Client: The target is a sigma factor from Streptomyces, with this sequence: MTSDEALIRTLYAEHGKALLSYATRLSGDREVAEDVVQETLIRAWRQPEAMANPAMSRRGWLLTVVRDTVIDRFRAEPARSR

The starting antibody Fv, numbered sequentially along each chain, is: VH: QVQLQESGPGLVAPSQSLSITCTVSGFSLANSIVNWVRQPPGKGLEWLGMIWSDGSTNYNSALKSRLSISKDNSKSQVFLKMNSLHTDDTARYYCARMRVQSLDYWGQGTTVTVSS VL: DIVLTQSPASLSASVGETVTITCRASGNLDDELAWYQQKQGKSPQLLVYYAKYLMDGVPSRFSGSGSGTQYSLKINSLQPDDFGSYYCQHSVTYPYTFGGGTKLEIK

Predicted starting complex, target first:
Amino acid sequence: MTSDEALIRTLYAEHGKALLSYATRLSGDREVAEDVVQETLIRAWRQPEAMANPAMSRRGWLLTVVRDTVIDRFRAEPARSR
Amino acid sequence: QVQLQESGPGLVAPSQSLSITCTVSGFSLANSIVNWVRQPPGKGLEWLGMIWSDGSTNYNSALKSRLSISKDNSKSQVFLKMNSLHTDDTARYYCARMRVQSLDYWGQGTTVTVSS
Amino acid sequence: DIVLTQSPASLSASVGETVTITCRASGNLDDELAWYQQKQGKSPQLLVYYAKYLMDGVPSRFSGSGSGTQYSLKINSLQPDDFGSYYCQHSVTYPYTFGGGTKLEIK
């Protein structure tokens, strides 16, 4: 297991349930919610300075990314499928 | 394309039960949240309740003792049942899909008149 | 229950005018508020979600704003198609109540 895979697994273990619950409430679509959680964890992995910032709640930041991702995905959907 | 369509009894006597079927197409009911909303003639909108993708439900507490929401994913149908009808339950009844914590698609609604 | 108070309850305006409809909540909504338009005899249609994002196909002369307990829907340059009723709704806690509505009529 690479160090990147280990970090993502650790973030999922610690936050995954809370993120999935929030993403499901926000999106209203179970498949979208699962994709959103995955995207959120990838963003966290790519921004280690945000995750290390002592002035910022790690969980709070992750929940903000979930909300923004849900909104972005909804806005990007083709009008005929919305 | 996303569609919702309500089908109900039209006229119902007081004290009887109301059953309305919402048939959906163009999206996966199994993955989706559906809400029920009603509107008495000439009045505003009243949220009745919702059913989650996993089949769990939440109801307007003012009506909870009389309401039941269920679904059949294989038929793409959501069901509303209301017991012990009063004339005050006369309204247009809507089902609506929930996305981004908002009701993005609504059925055209079905009018239910409760009258003796 | 969170109560949403819309004002005004009714409003008369002319084509070309700018109007603002307000929705005041009895508790913090954290932007979990939607605006709907309902034309006479039709189903409601979603205009604004998360307080400020417009649905596709909604003209840019509509805008949503606000935070906390105070939210507004602004319609610039009213067109004949804009007349009807407007409702806010929150999705914070059950029940997901609607505001009492604002009827926008041609003057």

Consultant: Every structure here, and every gain, loss or tie, is a computed estimate rather than a measurement.

Client: What happens with heavy M98L, in CDR-H3?

Consultant: It ranks about level with the starting design, which stays the reference, meaning the best design so far. Methionine only brushes target S27 and G28, and leucine does the same while also grazing target R25. Exchanging hydrophobic side chains at such a light contact seems to matter little.

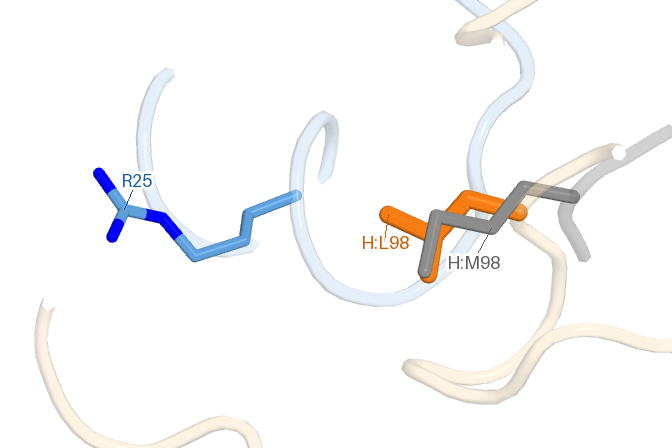
Heavy M98L is shown near target R25, with the old side chain gray, the new one orange and the target blue. Each close-up shows one of several predicted models, with close polar atoms joined by dashes; the text follows the consensus of the predictions, so the two can differ.

Client: How about heavy S32E in CDR-H1 together with light S91T in CDR-L3?

Consultant: The pair ranks far lower. Heavy S32 just reaches target G28 and light S91 just reaches target R25, but the variant has no reliable predicted placement. Either small serine may occupy a spot with little room for more, though the effects of the two replacements cannot be separated.

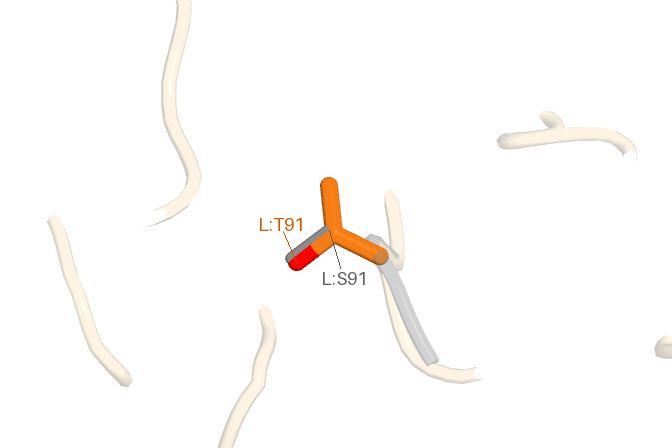
Light S91T is shown with the variant laid onto the reference pose and no target residue close enough to draw.

Client: And light T93S, also in CDR-L3?

Consultant: That ranks higher and becomes the reference. Neither threonine nor serine keeps a lasting contact with the target, so the contacts do not explain why removing a methyl group helps.

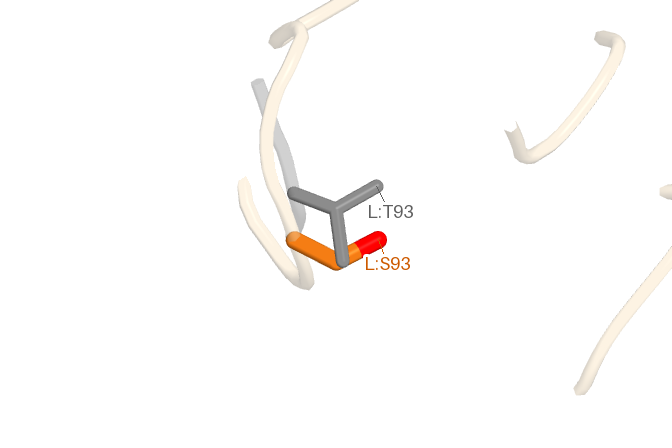
Light T93S is shown with no target residue near enough to draw.

Client: What if heavy I33T, in CDR-H1, is combined with heavy M98L?

Consultant: This variant ranks higher, and both replacements join the reference. Heavy I33 simply rests against target G28. Threonine keeps that contact and adds hydrogen bonds to the glycine's backbone through both its own backbone and its hydroxyl. Heavy L98 still only skims target S27 and G28. Meanwhile, heavy R99 leaves target G28 and D29 for a hydrogen bond to the target S27 backbone and a salt bridge with target E77.

Glycine leaves its backbone accessible, which plausibly suits a small polar partner. The earlier tie for heavy M98L points toward the threonine, but the two could be acting together.

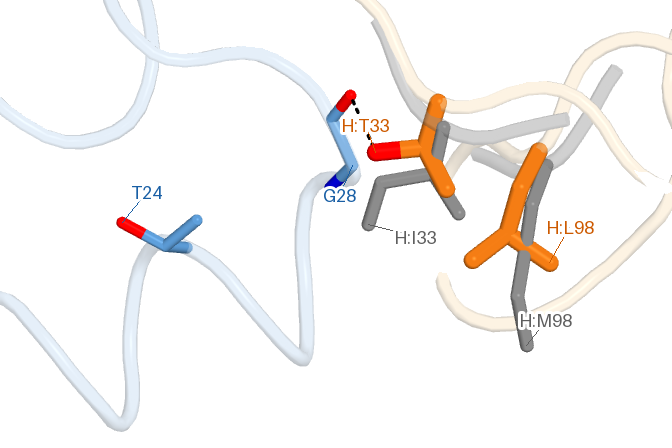
Heavy I33T and heavy M98L are shown with target T24 and G28.

Client: Where does heavy Y105Q, at the end of CDR-H3, come out?

Consultant: Its rank is essentially unchanged, so the reference keeps tyrosine. There the ring only grazes target R80, whereas glutamine lies against target R82 and hydrogen-bonds to its backbone. That is the very end of the target chain, where mobility may make an added contact worth little.

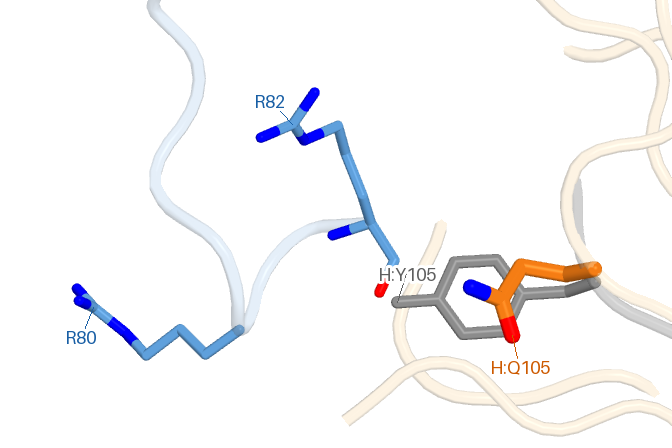
Heavy Y105Q is shown with target R80 and R82.

Client: What does heavy V100F do in the middle of CDR-H3?

Consultant: It ranks lower. Valine sits against target F74 and makes a main-chain hydrogen bond with target L26. Phenylalanine retains both, reaches target V70 and adds a main-chain bond with target S27, but heavy R99 loses its own bond to that serine. The bulkier ring may unsettle its neighbor enough to outweigh the new contacts.

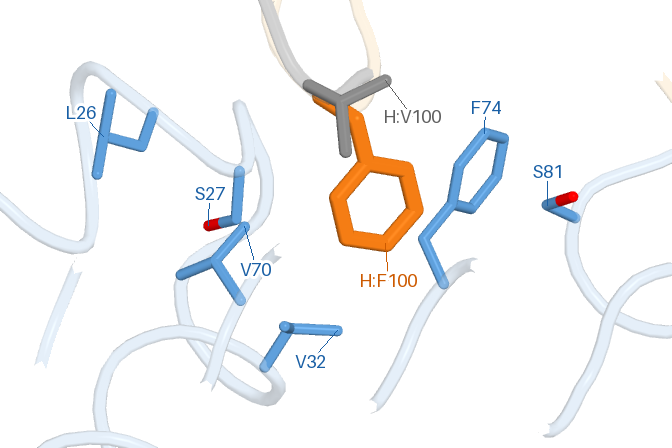
Heavy V100F is shown among target L26, S27, V32, V70, F74 and S81.

Client: In CDR-L2, how does light Y53F fare?

Consultant: The variant ranks lower than the reference. Both rings lie against target I71 and R75. Elsewhere, heavy R97 gains a hydrogen bond to the target R82 backbone, and light Y50 meets target L26. The tyrosine hydroxyl appears to matter, but these contacts do not show why.

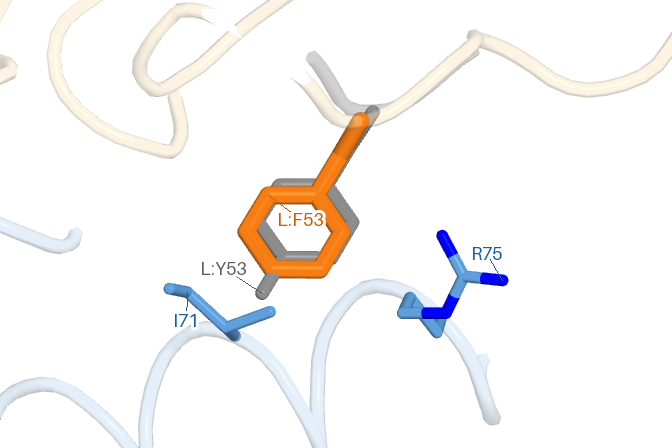
Light Y53F is shown beside target I71 and R75.

Client: And glutamine there, light Y53Q?

Consultant: That also ranks lower. Glutamine hydrogen-bonds to target R75 but gives up the ring's packing against target I71 and R75. New contacts from heavy R99, Q101 and D104 to target D29, R25 and F74, respectively, do not make up the difference. This stretch of helix seems to prefer a broad, flat partner.

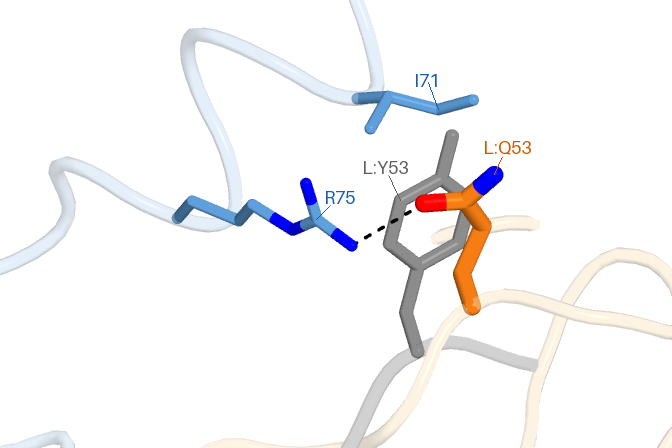
Light Y53Q is shown with target I71 and R75.

Client: What about light Y53K?

Consultant: Lysine ranks far lower. The ring's contacts disappear, and a positive charge now sits close to target R75, where repulsion is likely. The heavy chain also changes partners: heavy R99 leaves target S27 and E77 for D29, heavy R97 pairs with target E77, and heavy N31 loses a hydrogen bond to target R30.

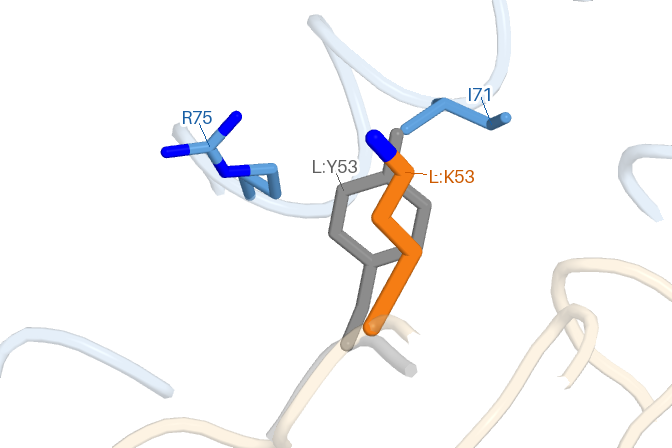
Light Y53K is shown next to target I71 and R75.

Client: Back in CDR-H3, what comes of heavy R99I?

Consultant: It ranks far below the reference. Arginine hydrogen-bonds to the target S27 backbone, leans on target F74 and pairs with target E77, despite the like charge of target R80 nearby. The isoleucine variant cannot be placed with confidence. A short, branched hydrocarbon presumably lacks both the reach and the polar tip this position uses.

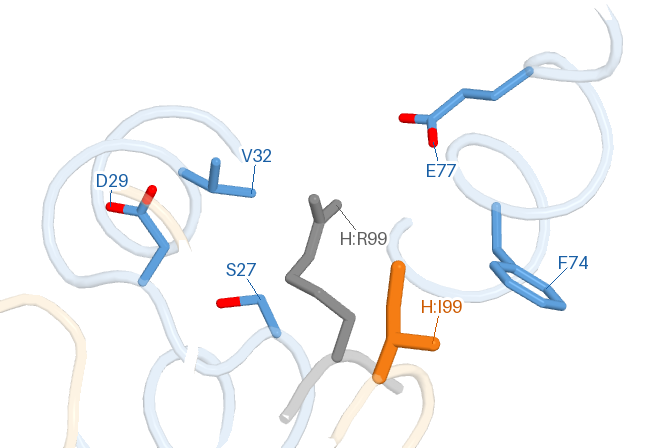
Heavy R99I is shown with target S27, D29, V32, F74 and E77.

Client: How does the framework replacement light Y49D do?

Consultant: Much lower in rank. The tyrosine lies against target F74, and with aspartate no dependable pose emerges. The likely cost is trading an aromatic contact for a small charged group beside a hydrophobic ring. Framework residues can be part of the interface too.

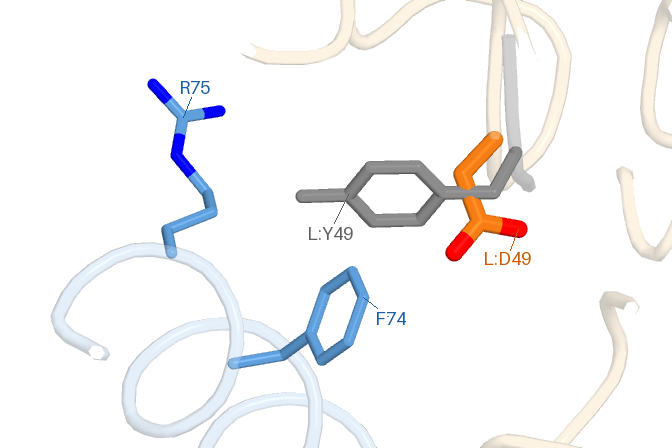
Light Y49D is shown with target F74 and R75, with the variant laid onto the reference pose.

Client: And aspartate in CDR-L2, light Y53D?

Consultant: This ranks far lower as well. Where tyrosine covers target I71 and R75, the variant gives no trustworthy pose to inspect. Aspartate could in principle attract the arginine, but it probably cannot stand in for the ring's surface.

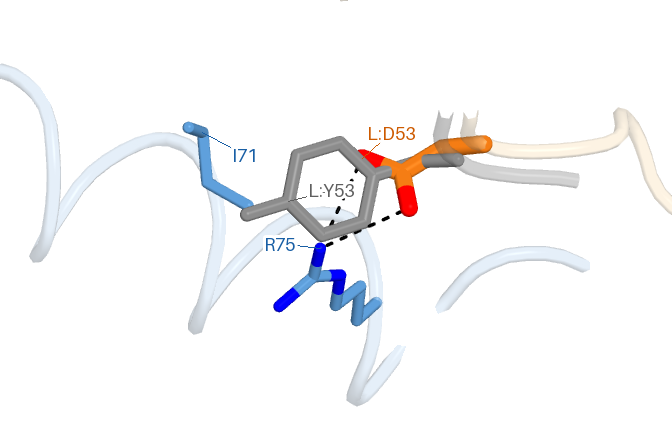
Light Y53D is shown alongside target I71 and R75.

Client: Suppose heavy L98M restores the methionine while heavy Q101E changes the same loop?

Consultant: Together they rank lower. Heavy position 98 remains a marginal contact. Glutamate keeps the glutamine's main-chain bond and packing with target L26 and adds a salt bridge to target R25, while heavy R99 moves from target S27 and E77 to D29. That rearrangement might offset the new charge pair, although neither replacement can be blamed alone.

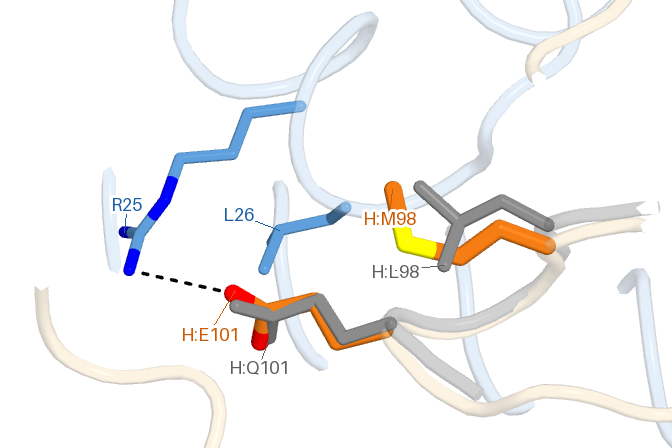
Heavy Q101E and heavy L98M are shown with target R25 and L26.

Client: What is the result for light Y96W, in CDR-L3?

Consultant: It ranks far lower. Tyrosine only brushes target R25, and tryptophan holds no consistent target contact. Heavy L98 settles against target G28, heavy R99 again exchanges target S27 and E77 for D29, and heavy N31 loses a hydrogen bond to target R30. The larger ring may act indirectly, by disturbing the heavy-chain loops.

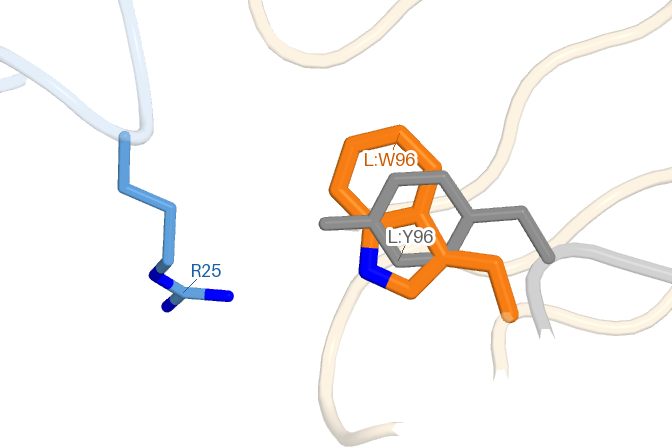
Light Y96W is shown with target R25.

Client: And heavy T33Q, in CDR-H1?

Consultant: Glutamine ranks much lower than threonine. It still touches target G28, but the hydrogen bonds to that backbone are gone, as is one from heavy N31 to target R30. Added packing elsewhere, on target R25 and L26, does not compensate. Since isoleucine also lacks the bonds to target G28, the position seems to need a side chain that is both short and polar.

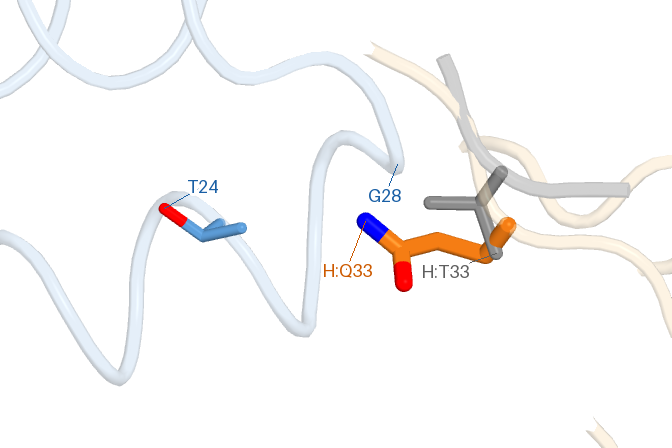
Heavy T33Q is shown with target T24 and G28.

Client: Where does light Y53E land?

Consultant: Far lower than the reference. Glutamate keeps contact with target I71 and replaces the ring's packing on target R75 with a salt bridge. Heavy R97 and R99 gain salt bridges to target E77 and D29, respectively, though heavy R99 loses its bond to target S27. These contacts do not readily explain so large a drop, but every charged residue tried at light position 53 does very poorly, whatever its sign.

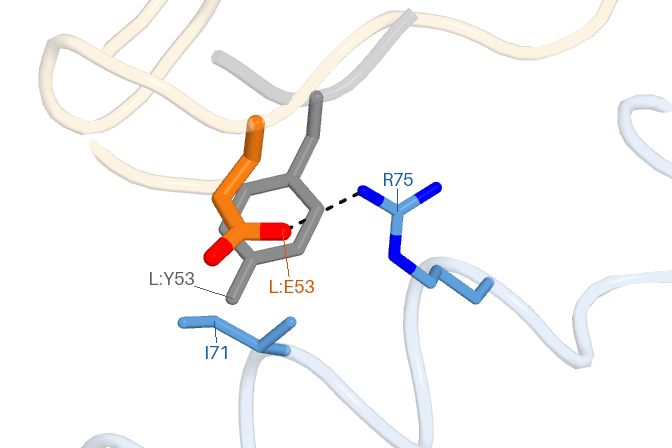
Light Y53E is shown near target I71 and R75.

Client: What about an aromatic residue in CDR-H3, heavy R99Y?

Consultant: That variant ranks far lower, and its position on the target is uncertain. Tyrosine might lie against target F74 as arginine does, but it cannot reproduce the salt bridge to target E77. Taken with the isoleucine result, this suggests that hydrophobic surface is not enough here.

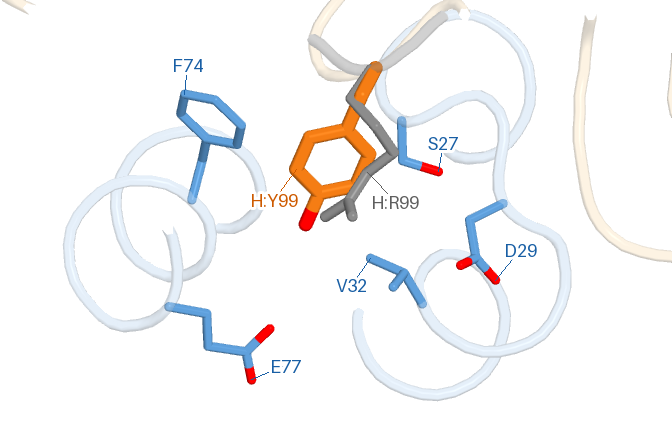
Heavy R99Y is shown among target S27, D29, V32, F74 and E77.

Client: And heavy Q101K, in the same loop?

Consultant: It ranks higher and becomes the reference. Like glutamine, lysine rests against target L26 and bonds to it through the main chain. The differences lie elsewhere: heavy V100 gains a main-chain bond with target S27, light Y49 reaches target R75, and heavy N31 loses its contacts with target E31. Lysine forms no salt bridge with the target, so the benefit may come from how the loop is seated.

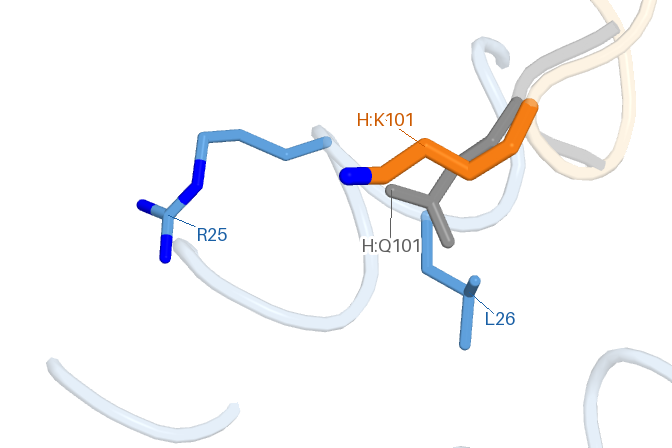
Heavy Q101K is shown with target R25 and L26.

Client: Which design is best overall?

Consultant: The one carrying heavy I33T, M98L and Q101K with light T93S. It ranks far higher than the start, and its predicted interface is moderately confident. Its sequence is: VH: QVQLQESGPGLVAPSQSLSITCTVSGFSLANSTVNWVRQPPGKGLEWLGMIWSDGSTNYNSALKSRLSISKDNSKSQVFLKMNSLHTDDTARYYCARLRVKSLDYWGQGTTVTVSS VL: DIVLTQSPASLSASVGETVTITCRASGNLDDELAWYQQKQGKSPQLLVYYAKYLMDGVPSRFSGSGSGTQYSLKINSLQPDDFGSYYCQHSVSYPYTFGGGTKLEIK

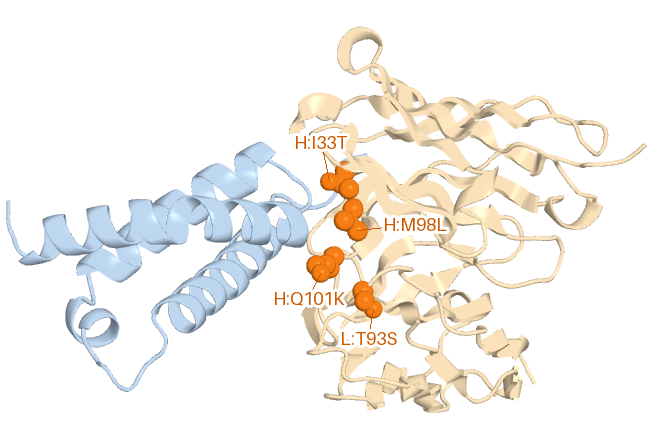
The whole final complex is shown with the target pale blue, the binder pale orange and the side chains that differ from the start as orange spheres.

Client: So what does this target want from a binder?

Consultant: The predictions favor hydrogen bonds to the target backbone from L26 to R30, supplied by heavy N31, T33, R99, V100 and K101. Among the residues tried on the heavy chain, they prefer a short, polar threonine at 33, a compact valine at 100 and lysine at 101. Heavy position 99 does best with arginine, whose length and charge let it span target S27, F74 and E77.

They also favor aromatic and hydrophobic cover for the target helix from R67 to R75, provided by light Y49, Y50, Y53 and M55. At light position 53, tyrosine outranks every alternative tried, even phenylalanine. Heavy W52 against target R25 and the salt bridge from light D30 to target R67 also belong to the modelled interface, though no variant tests them. Serine is preferred at light position 93 without an evident contact.

The predictions argue against putting charges in place of light Y49 or Y53, replacing heavy R99 with an uncharged residue, or adding bulk at heavy 33, heavy 100 or light 96. A new salt bridge or hydrogen bond does not by itself promise stronger predicted binding, especially when it comes at the expense of ring packing or existing bonds to the target backbone.